# Designing a minibinder against DarP

The target is the dual-action ribosomal maturation protein DarP, from Gammaproteobacteria.

Target sequence: MPDANDNNSPDPEQDLAPSKSAVKRQMLALQRLGESLLELNDKQLTQIPITDEQLLLALRETRQIRSNSARKRHLQLIGKLMRHIDPQPIERAIAAIHQGKQTNVDALHHLERLREDILAAGISGVELATARWPEADRQQLRQLVLQHQREIQRGKPPAASRKLFRYLRELQDFYGDAD

Starting binder sequence: MTRREKLEREYRFAMRQYQDLQGRMAGHRENGEEDSPDGRADAELNPYLIDKLAELEAEIAAA

The predicted pose of the binder on its target:
Amino acid sequence: MPDANDNNSPDPEQDLAPSKSAVKRQMLALQRLGESLLELNDKQLTQIPITDEQLLLALRETRQIRSNSARKRHLQLIGKLMRHIDPQPIERAIAAIHQGKQTNVDALHHLERLREDILAAGISGVELATARWPEADRQQLRQLVLQHQREIQRGKPPAASRKLFRYLRELQDFYGDAD
Amino acid sequence: MTRREKLEREYRFAMRQYQDLQGRMAGHRENGEEDSPDGRADAELNPYLIDKLAELEAEIAAA
Repeated sequence: MPDANDNNSPDPEQDLAPSKSAVKRQMLALQRLGESLLELNDKQLTQIPITDEQLLLALRETRQIRSNSARKRHLQLIGKLMRHIDPQPIERAIAAIHQGKQTNVDALHHLERLREDILAAGISGVELATARWPEADRQQLRQLVLQHQREIQRGKPPAASRKLFRYLRELQDFYGDAD
Repeated sequence: MTRREKLEREYRFAMRQYQDLQGRMAGHRENGEEDSPDGRADAELNPYLIDKLAELEAEIAAA
């Protein structure tokens, strides 16, 4: 079905008032933004630039509400309060939180994969770590790989694998990516 | 980056490793876990890091 409104308006229409459809879409977007704010924990909320006291109070009250119907009504109130503020700084802060969260997960997945590659390669896998972090301690890495091999041969719990991940995470936290 | 600056970075990393290790070893003692696989592994790492810190200090002083 074709869209009923101004099919992909190319820019803000400076010489026209917003259509009823555009106003409705804006209101729904603000309500969804409010919903996103309610999903943040207290630490994350301190990163959001909200200065409106009524909005802060409404967010606090709504987070305590367990009833779906009462929560929905408060979300509508939050959306209305947000019409009177510029939402872009809030949207940017939420996006930064989400991007940082995804980067942490991606970084951990890369470290887990690197650990697996190192252990699978045996002693030569030490070079995978030193290629990424030239300052990595080759002797510590070598001993962890050898310990892992012994644990497999003897059927022991994988302590070396856990210690290798800790070491790789320490390298990542201190040195970052090998740029 | 100069050789001295590289050595100083390595020293700071090794010192962070050493400090974290001391916390783990204290925990092993408090929990009676010094003879566990983790406790023994950390006890072995301790003298290695002490020696590494001493070597880095000497290299930094000579740089």

Every structure and binding outcome here is a computed prediction, untested by experiment.

## Gln17 to Arg

If Gln17 to Arg went into the starting binder, would the complex be more or less stable?

More stable, by prediction. On the binder's first helix, Arg17 keeps glutamine's hydrogen bond to target Gln140 and contact with Tyr167, and adds a salt bridge to Glu170, a likely source of the gain. The binder also repositions: its Glu44 pairs with target Lys163 in place of Asp38, and its Asp20 no longer crowds the like-charged target Glu170. This design becomes the reference for the next step.

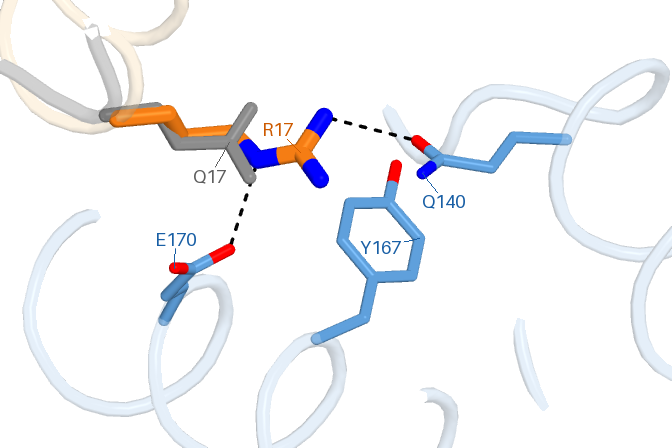
Gln17 to Arg near target Gln140, Tyr167 and Glu170, with the old side chain gray, the new one orange and target residues blue. In every panel, a dashed line is a polar contact in that particular model; the text goes by what most predictions agree on, which may be fewer bonds.

## Phe13 to Glu

Does Phe13 to Glu make a better, worse or equivalent binder?

A far worse one, as modelled. Phe13, on the first helix, nestles among target Tyr167, Glu170, Leu171, Phe174 and Tyr175. With glutamate, no reliable complex emerges, probably because a charge suits this largely hydrophobic patch poorly. Phe13 stays.

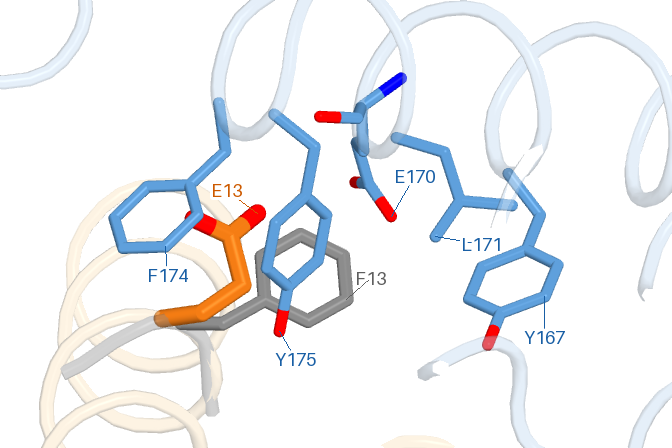
Phe13 to Glu, overlaid on the reference pose, with target Tyr167, Leu171, Phe174 and Tyr175.

## Ala41 to Asp

Would Ala41 to Asp damage the interface?

No, it is predicted to benefit binding. Ala41, on the second helix, rests against target Lys163. Aspartate keeps that contact and adds a salt bridge, apparently making use of the lysine's charge. Asp41 joins the reference.

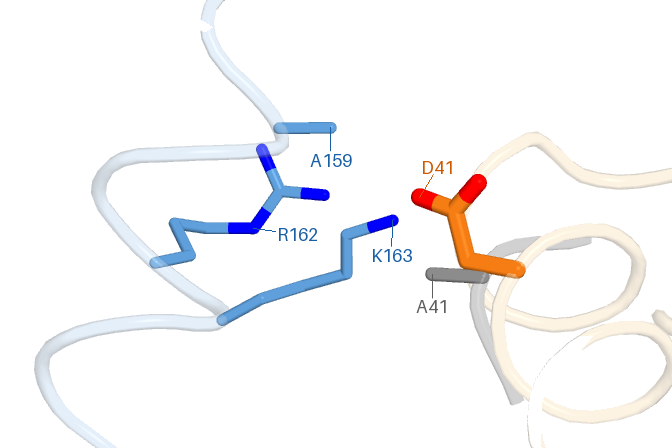
Ala41 to Asp beside target Arg162 and Lys163.

## Glu10 to Gln

Is the binder expected to bind better with Glu10 to Gln?

No, about the same. Glu10, on the first helix, only grazes target Tyr175. Neutral glutamine lies against target Glu135, and binder Arg9 gains contact with target Phe174, but neither appears to add much. The reference is unchanged.

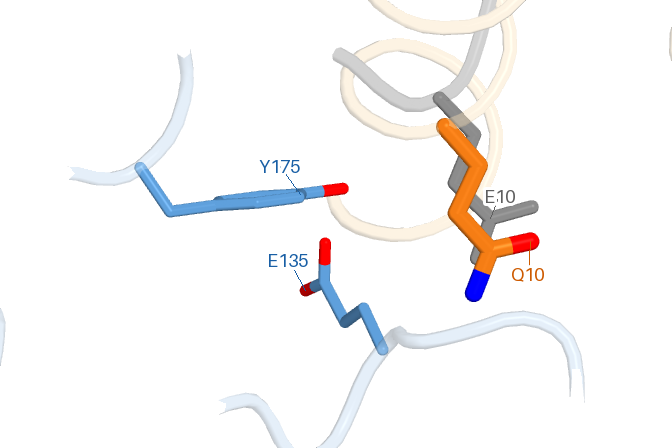
Glu10 to Gln with target Glu135 and Tyr175.

## Asp20 to Ala

With Asp20 to Ala, would the complex be more or less stable?

About equally stable in the model. Asp20, on the first helix, hydrogen-bonds to target His98, whereas alanine just brushes Ala95. Binder Gln19 also loses its hydrogen bond to the backbone of target Arg32, so these polar contacts seem dispensable. The reference keeps Asp20.

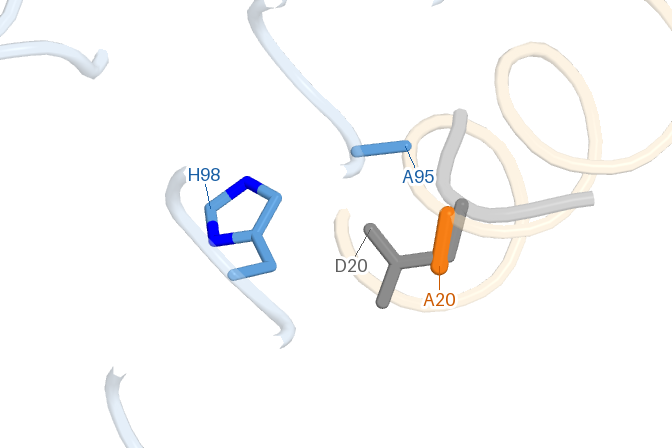
Asp20 to Ala near target Ala95 and His98.

## Arg12 to Leu, Glu30 to Gln and Tyr48 to His

Together, do these substitutions give a better, worse or equivalent binder?

The prediction is far worse. On the first helix, Leu12 retains little of arginine's contact with target Phe174, and Gln30 loses the salt bridge to target Arg92. On the second, His48 gives up tyrosine's hydrogen bond to target Asp137 and its contact with Gln140. The binder also moves. Any of these losses could matter, and none of the substitutions is kept.

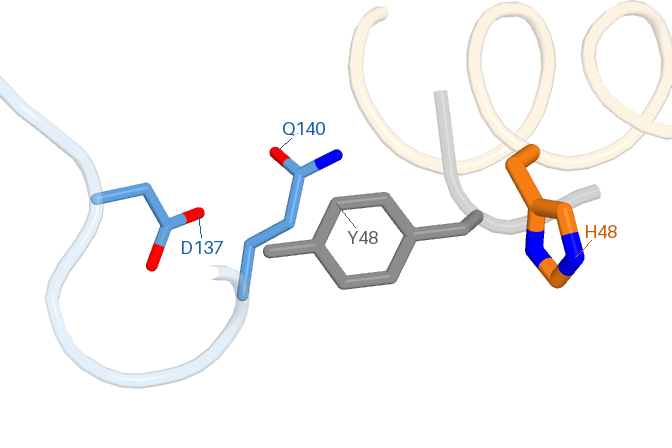
Tyr48 to His with target Asp137 and Gln140.

## Arg24 to Ile

Does Arg24 to Ile harm the interface?

Yes, predicted binding suffers. Arg24, on the first helix, lies against target Arg166 despite their shared charge. Isoleucine removes the repulsion but hardly reaches Arg166 or Gln99, suggesting that the contact is worth more than the repulsion costs. Arg24 stays.

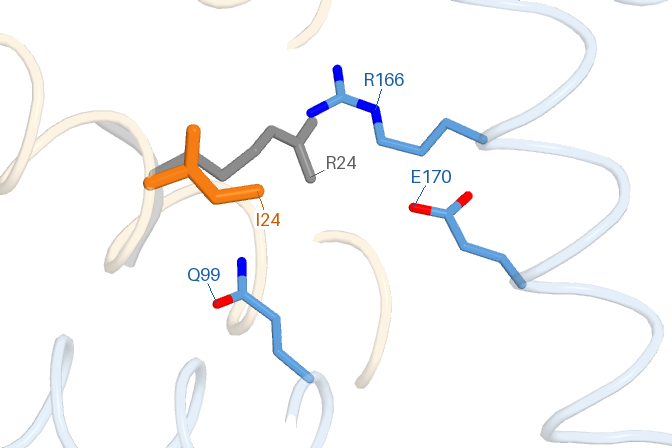
Arg24 to Ile near target Gln99, Arg166 and Glu170.

## Glu10 to Gln, Arg16 to Ile and Gly27 to Leu

Does the binder bind better with these first-helix substitutions?

Yes, better in the model. Ile16 keeps arginine's contacts with target His98 and Phe174 without placing a positive charge near Lys101. Gln10 again meets target Glu135. Leu27 has no lasting target contact where glycine skimmed Arg92, though leucine generally favors a helix more. Gln10 alone made little difference, so the gain may come from the other substitutions or the combination. All three enter the reference.

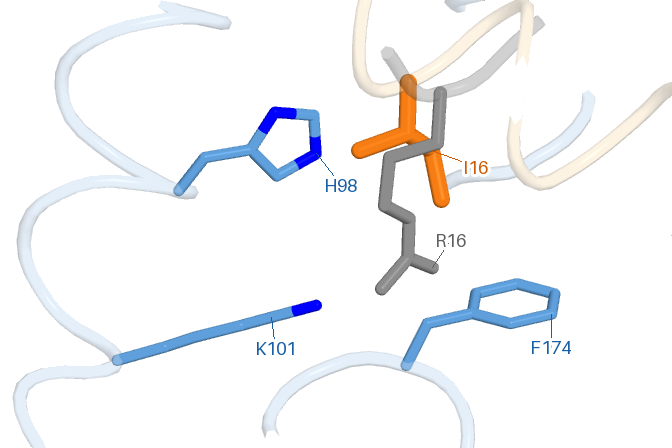
Arg16 to Ile with target His98, Lys101 and Phe174.

## Arg24 to Phe

If Arg24 to Phe went into the binder, would the complex gain or lose stability?

It is predicted to lose stability. Like isoleucine, phenylalanine keeps only a faint contact with target Arg166, so bulk seems no replacement for arginine's flexible reach. The binder also shifts, and its Glu30 parts from target Arg92. The reference stands.

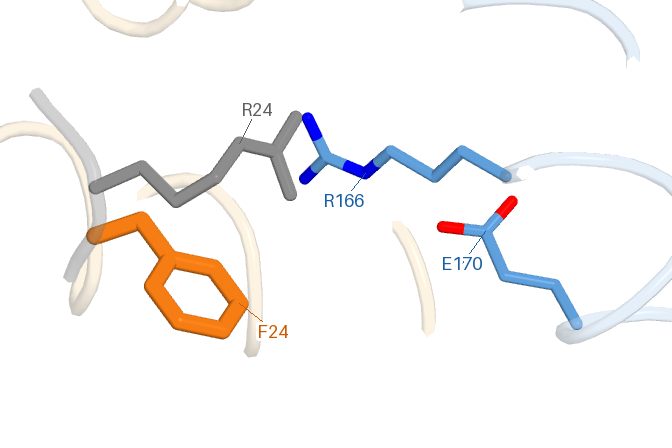
Arg24 to Phe beside target Arg166 and Glu170.

## Glu8 to Asp

Is the binder better, worse or equivalent with Glu8 to Asp?

Equivalent, as computed. Neither acid at this first-helix position engages the target consistently. The binder resettles, its Gln19 and Asp20 leaving target Ser36 and His98 at no evident cost. Glu8 stays.

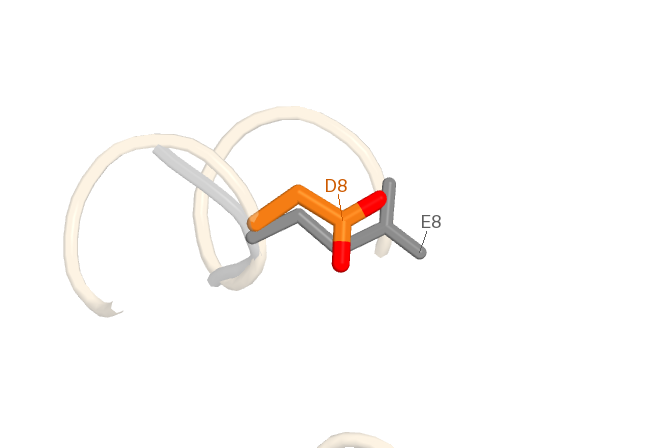
Glu8 to Asp, with no target residue close enough to draw.

## Glu57 to Arg

Would Glu57 to Arg weaken the interface?

No, binding is predicted to improve. Glu57, on the second helix, only skims target Arg32, and arginine makes no lasting target contact. The binder shifts and loses contacts, including the salt bridge from its Glu30 to target Arg92, so the contacts do not explain the gain. Arg57 joins the reference.

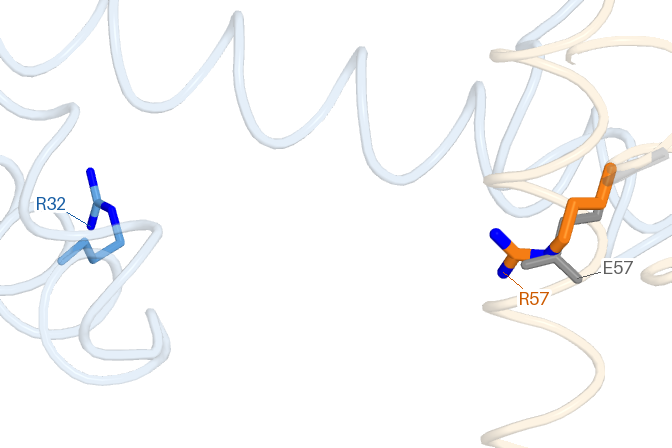
Glu57 to Arg near target Arg32.

## Leu21 to Ala and Asp38 to Glu

Does the binder bind better with this pair?

Yes, by prediction. Position 21, on the first helix, has no consistent target contact with either side chain. On the second helix, Glu38 trades aspartate's salt bridge to target Arg162 for a glancing contact, and binder Asp41 loses its bridge to target Lys163. These changes offer no clear reason for the improvement, which cannot be assigned to either substitution. Both are carried forward.

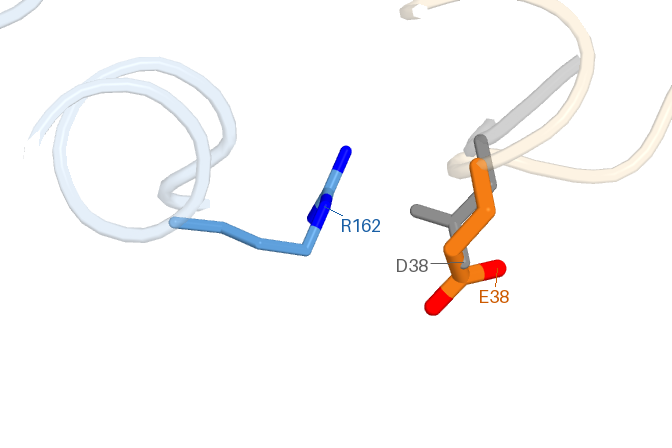
Asp38 to Glu beside target Arg162.

## Lys6 to Tyr, Pro37 to Tyr and Glu38 to Gln

Would these substitutions leave the complex more or less stable?

Less stable, as modelled. On the first helix, Tyr6 leans on target Glu135, which lysine scarcely reached, while binder Gln10 loses that contact. On the second, Tyr37 meets target Arg162 more fully than proline did, and Gln38 grazes Arg166 instead of Arg162. Removing charges that complement the nearby target residues may outweigh the added contact, but no substitution is tested alone. The reference is unchanged.

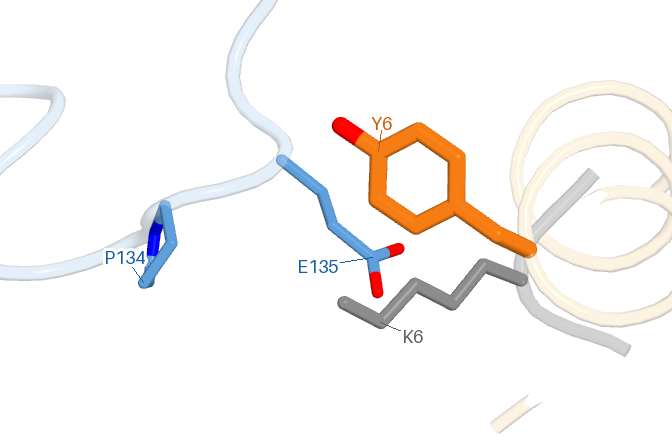
Lys6 to Tyr near target Pro134 and Glu135.

## Arg24 to Tyr, Asp41 to Glu and Glu44 to Gln

Is the result a better, worse or equivalent binder?

A far worse one, by prediction. Tyr24 largely loses contact with target Arg166, as the earlier replacements did. On the second helix, Glu41 preserves the salt bridge that Asp41 now makes to target Arg162, but Gln44 reduces the bridge with target Lys163 to a hydrogen bond. A new bridge from binder Asp42 to target Arg166 does not compensate. Positions 24 and 44 are plausible causes, though neither is isolated. None of the substitutions is kept.

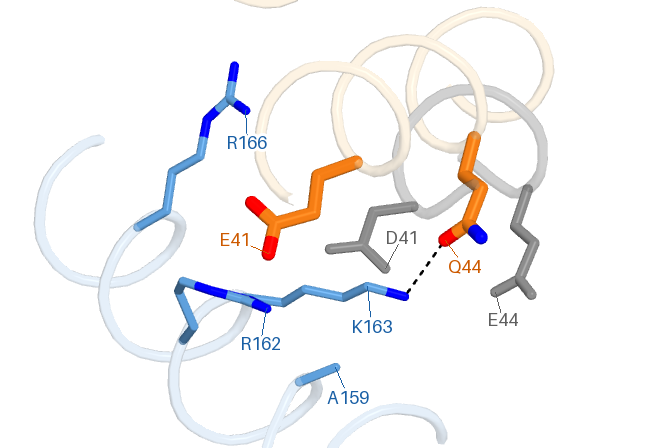
Asp41 to Glu and Glu44 to Gln with target Arg162, Lys163 and Arg166.

## Lys52 to Glu

Does Lys52 to Glu damage the interface?

Yes, predicted binding suffers severely. Lys52, on the second helix, forms a salt bridge with Asp137 in a target loop. Glutamate yields no dependable complex, probably because it turns attraction into repulsion. Lys52 stays.

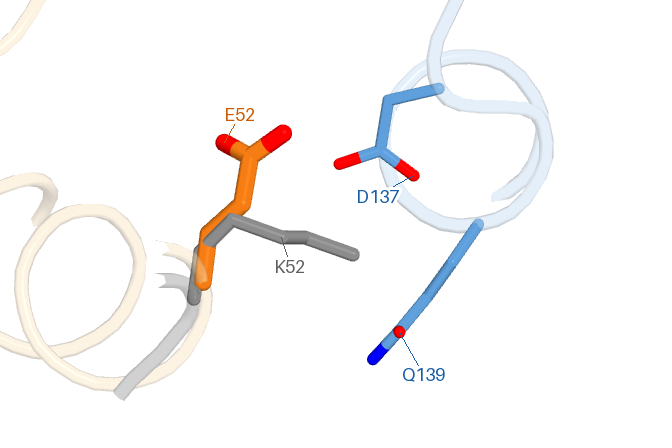
Lys52 to Glu, overlaid on the reference pose, with target Asp137 and Gln139.

## What DarP wants from a binder

The best design carries Gln10, Ile16, Arg17, Ala21, Leu27, Glu38, Asp41 and Arg57. It is predicted to bind far better than the start, with a confidently modelled interface.

Final binder sequence: MTRREKLERQYRFAMIRYQDAQGRMALHRENGEEDSPEGRDDAELNPYLIDKLAELRAEIAAA

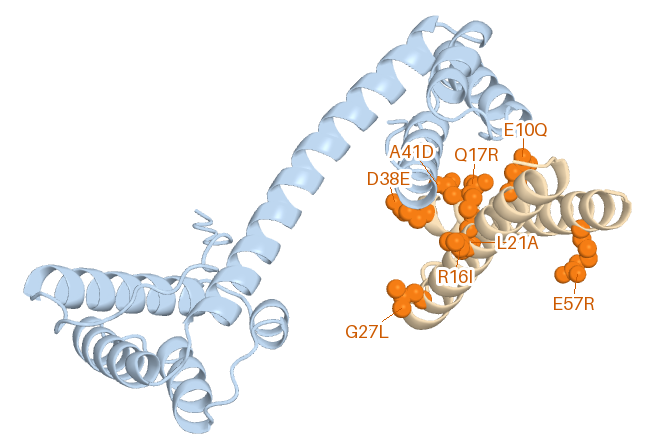
The final complex, with the target pale blue, the binder pale orange and substituted side chains as orange spheres.

The predictions favor a hydrophobic center, with binder Phe13 against target Tyr167, Leu171, Phe174 and Tyr175, flanked by binder Arg9 and Ile16 on Phe174. Around it, they favor matched charges: binder Arg17 for target Glu170, Lys52 for Asp137, and acids at binder positions 41 and 44 for Arg162 and Lys163. Binder Tyr48, which hydrogen-bonds to target Asp137, also looks worth keeping, although, like Glu44, it is only changed alongside other residues.

The predictions disfavor an acid at binder position 13 or 52, and a hydrophobic or aromatic replacement for Arg24, even though that residue lies against another arginine.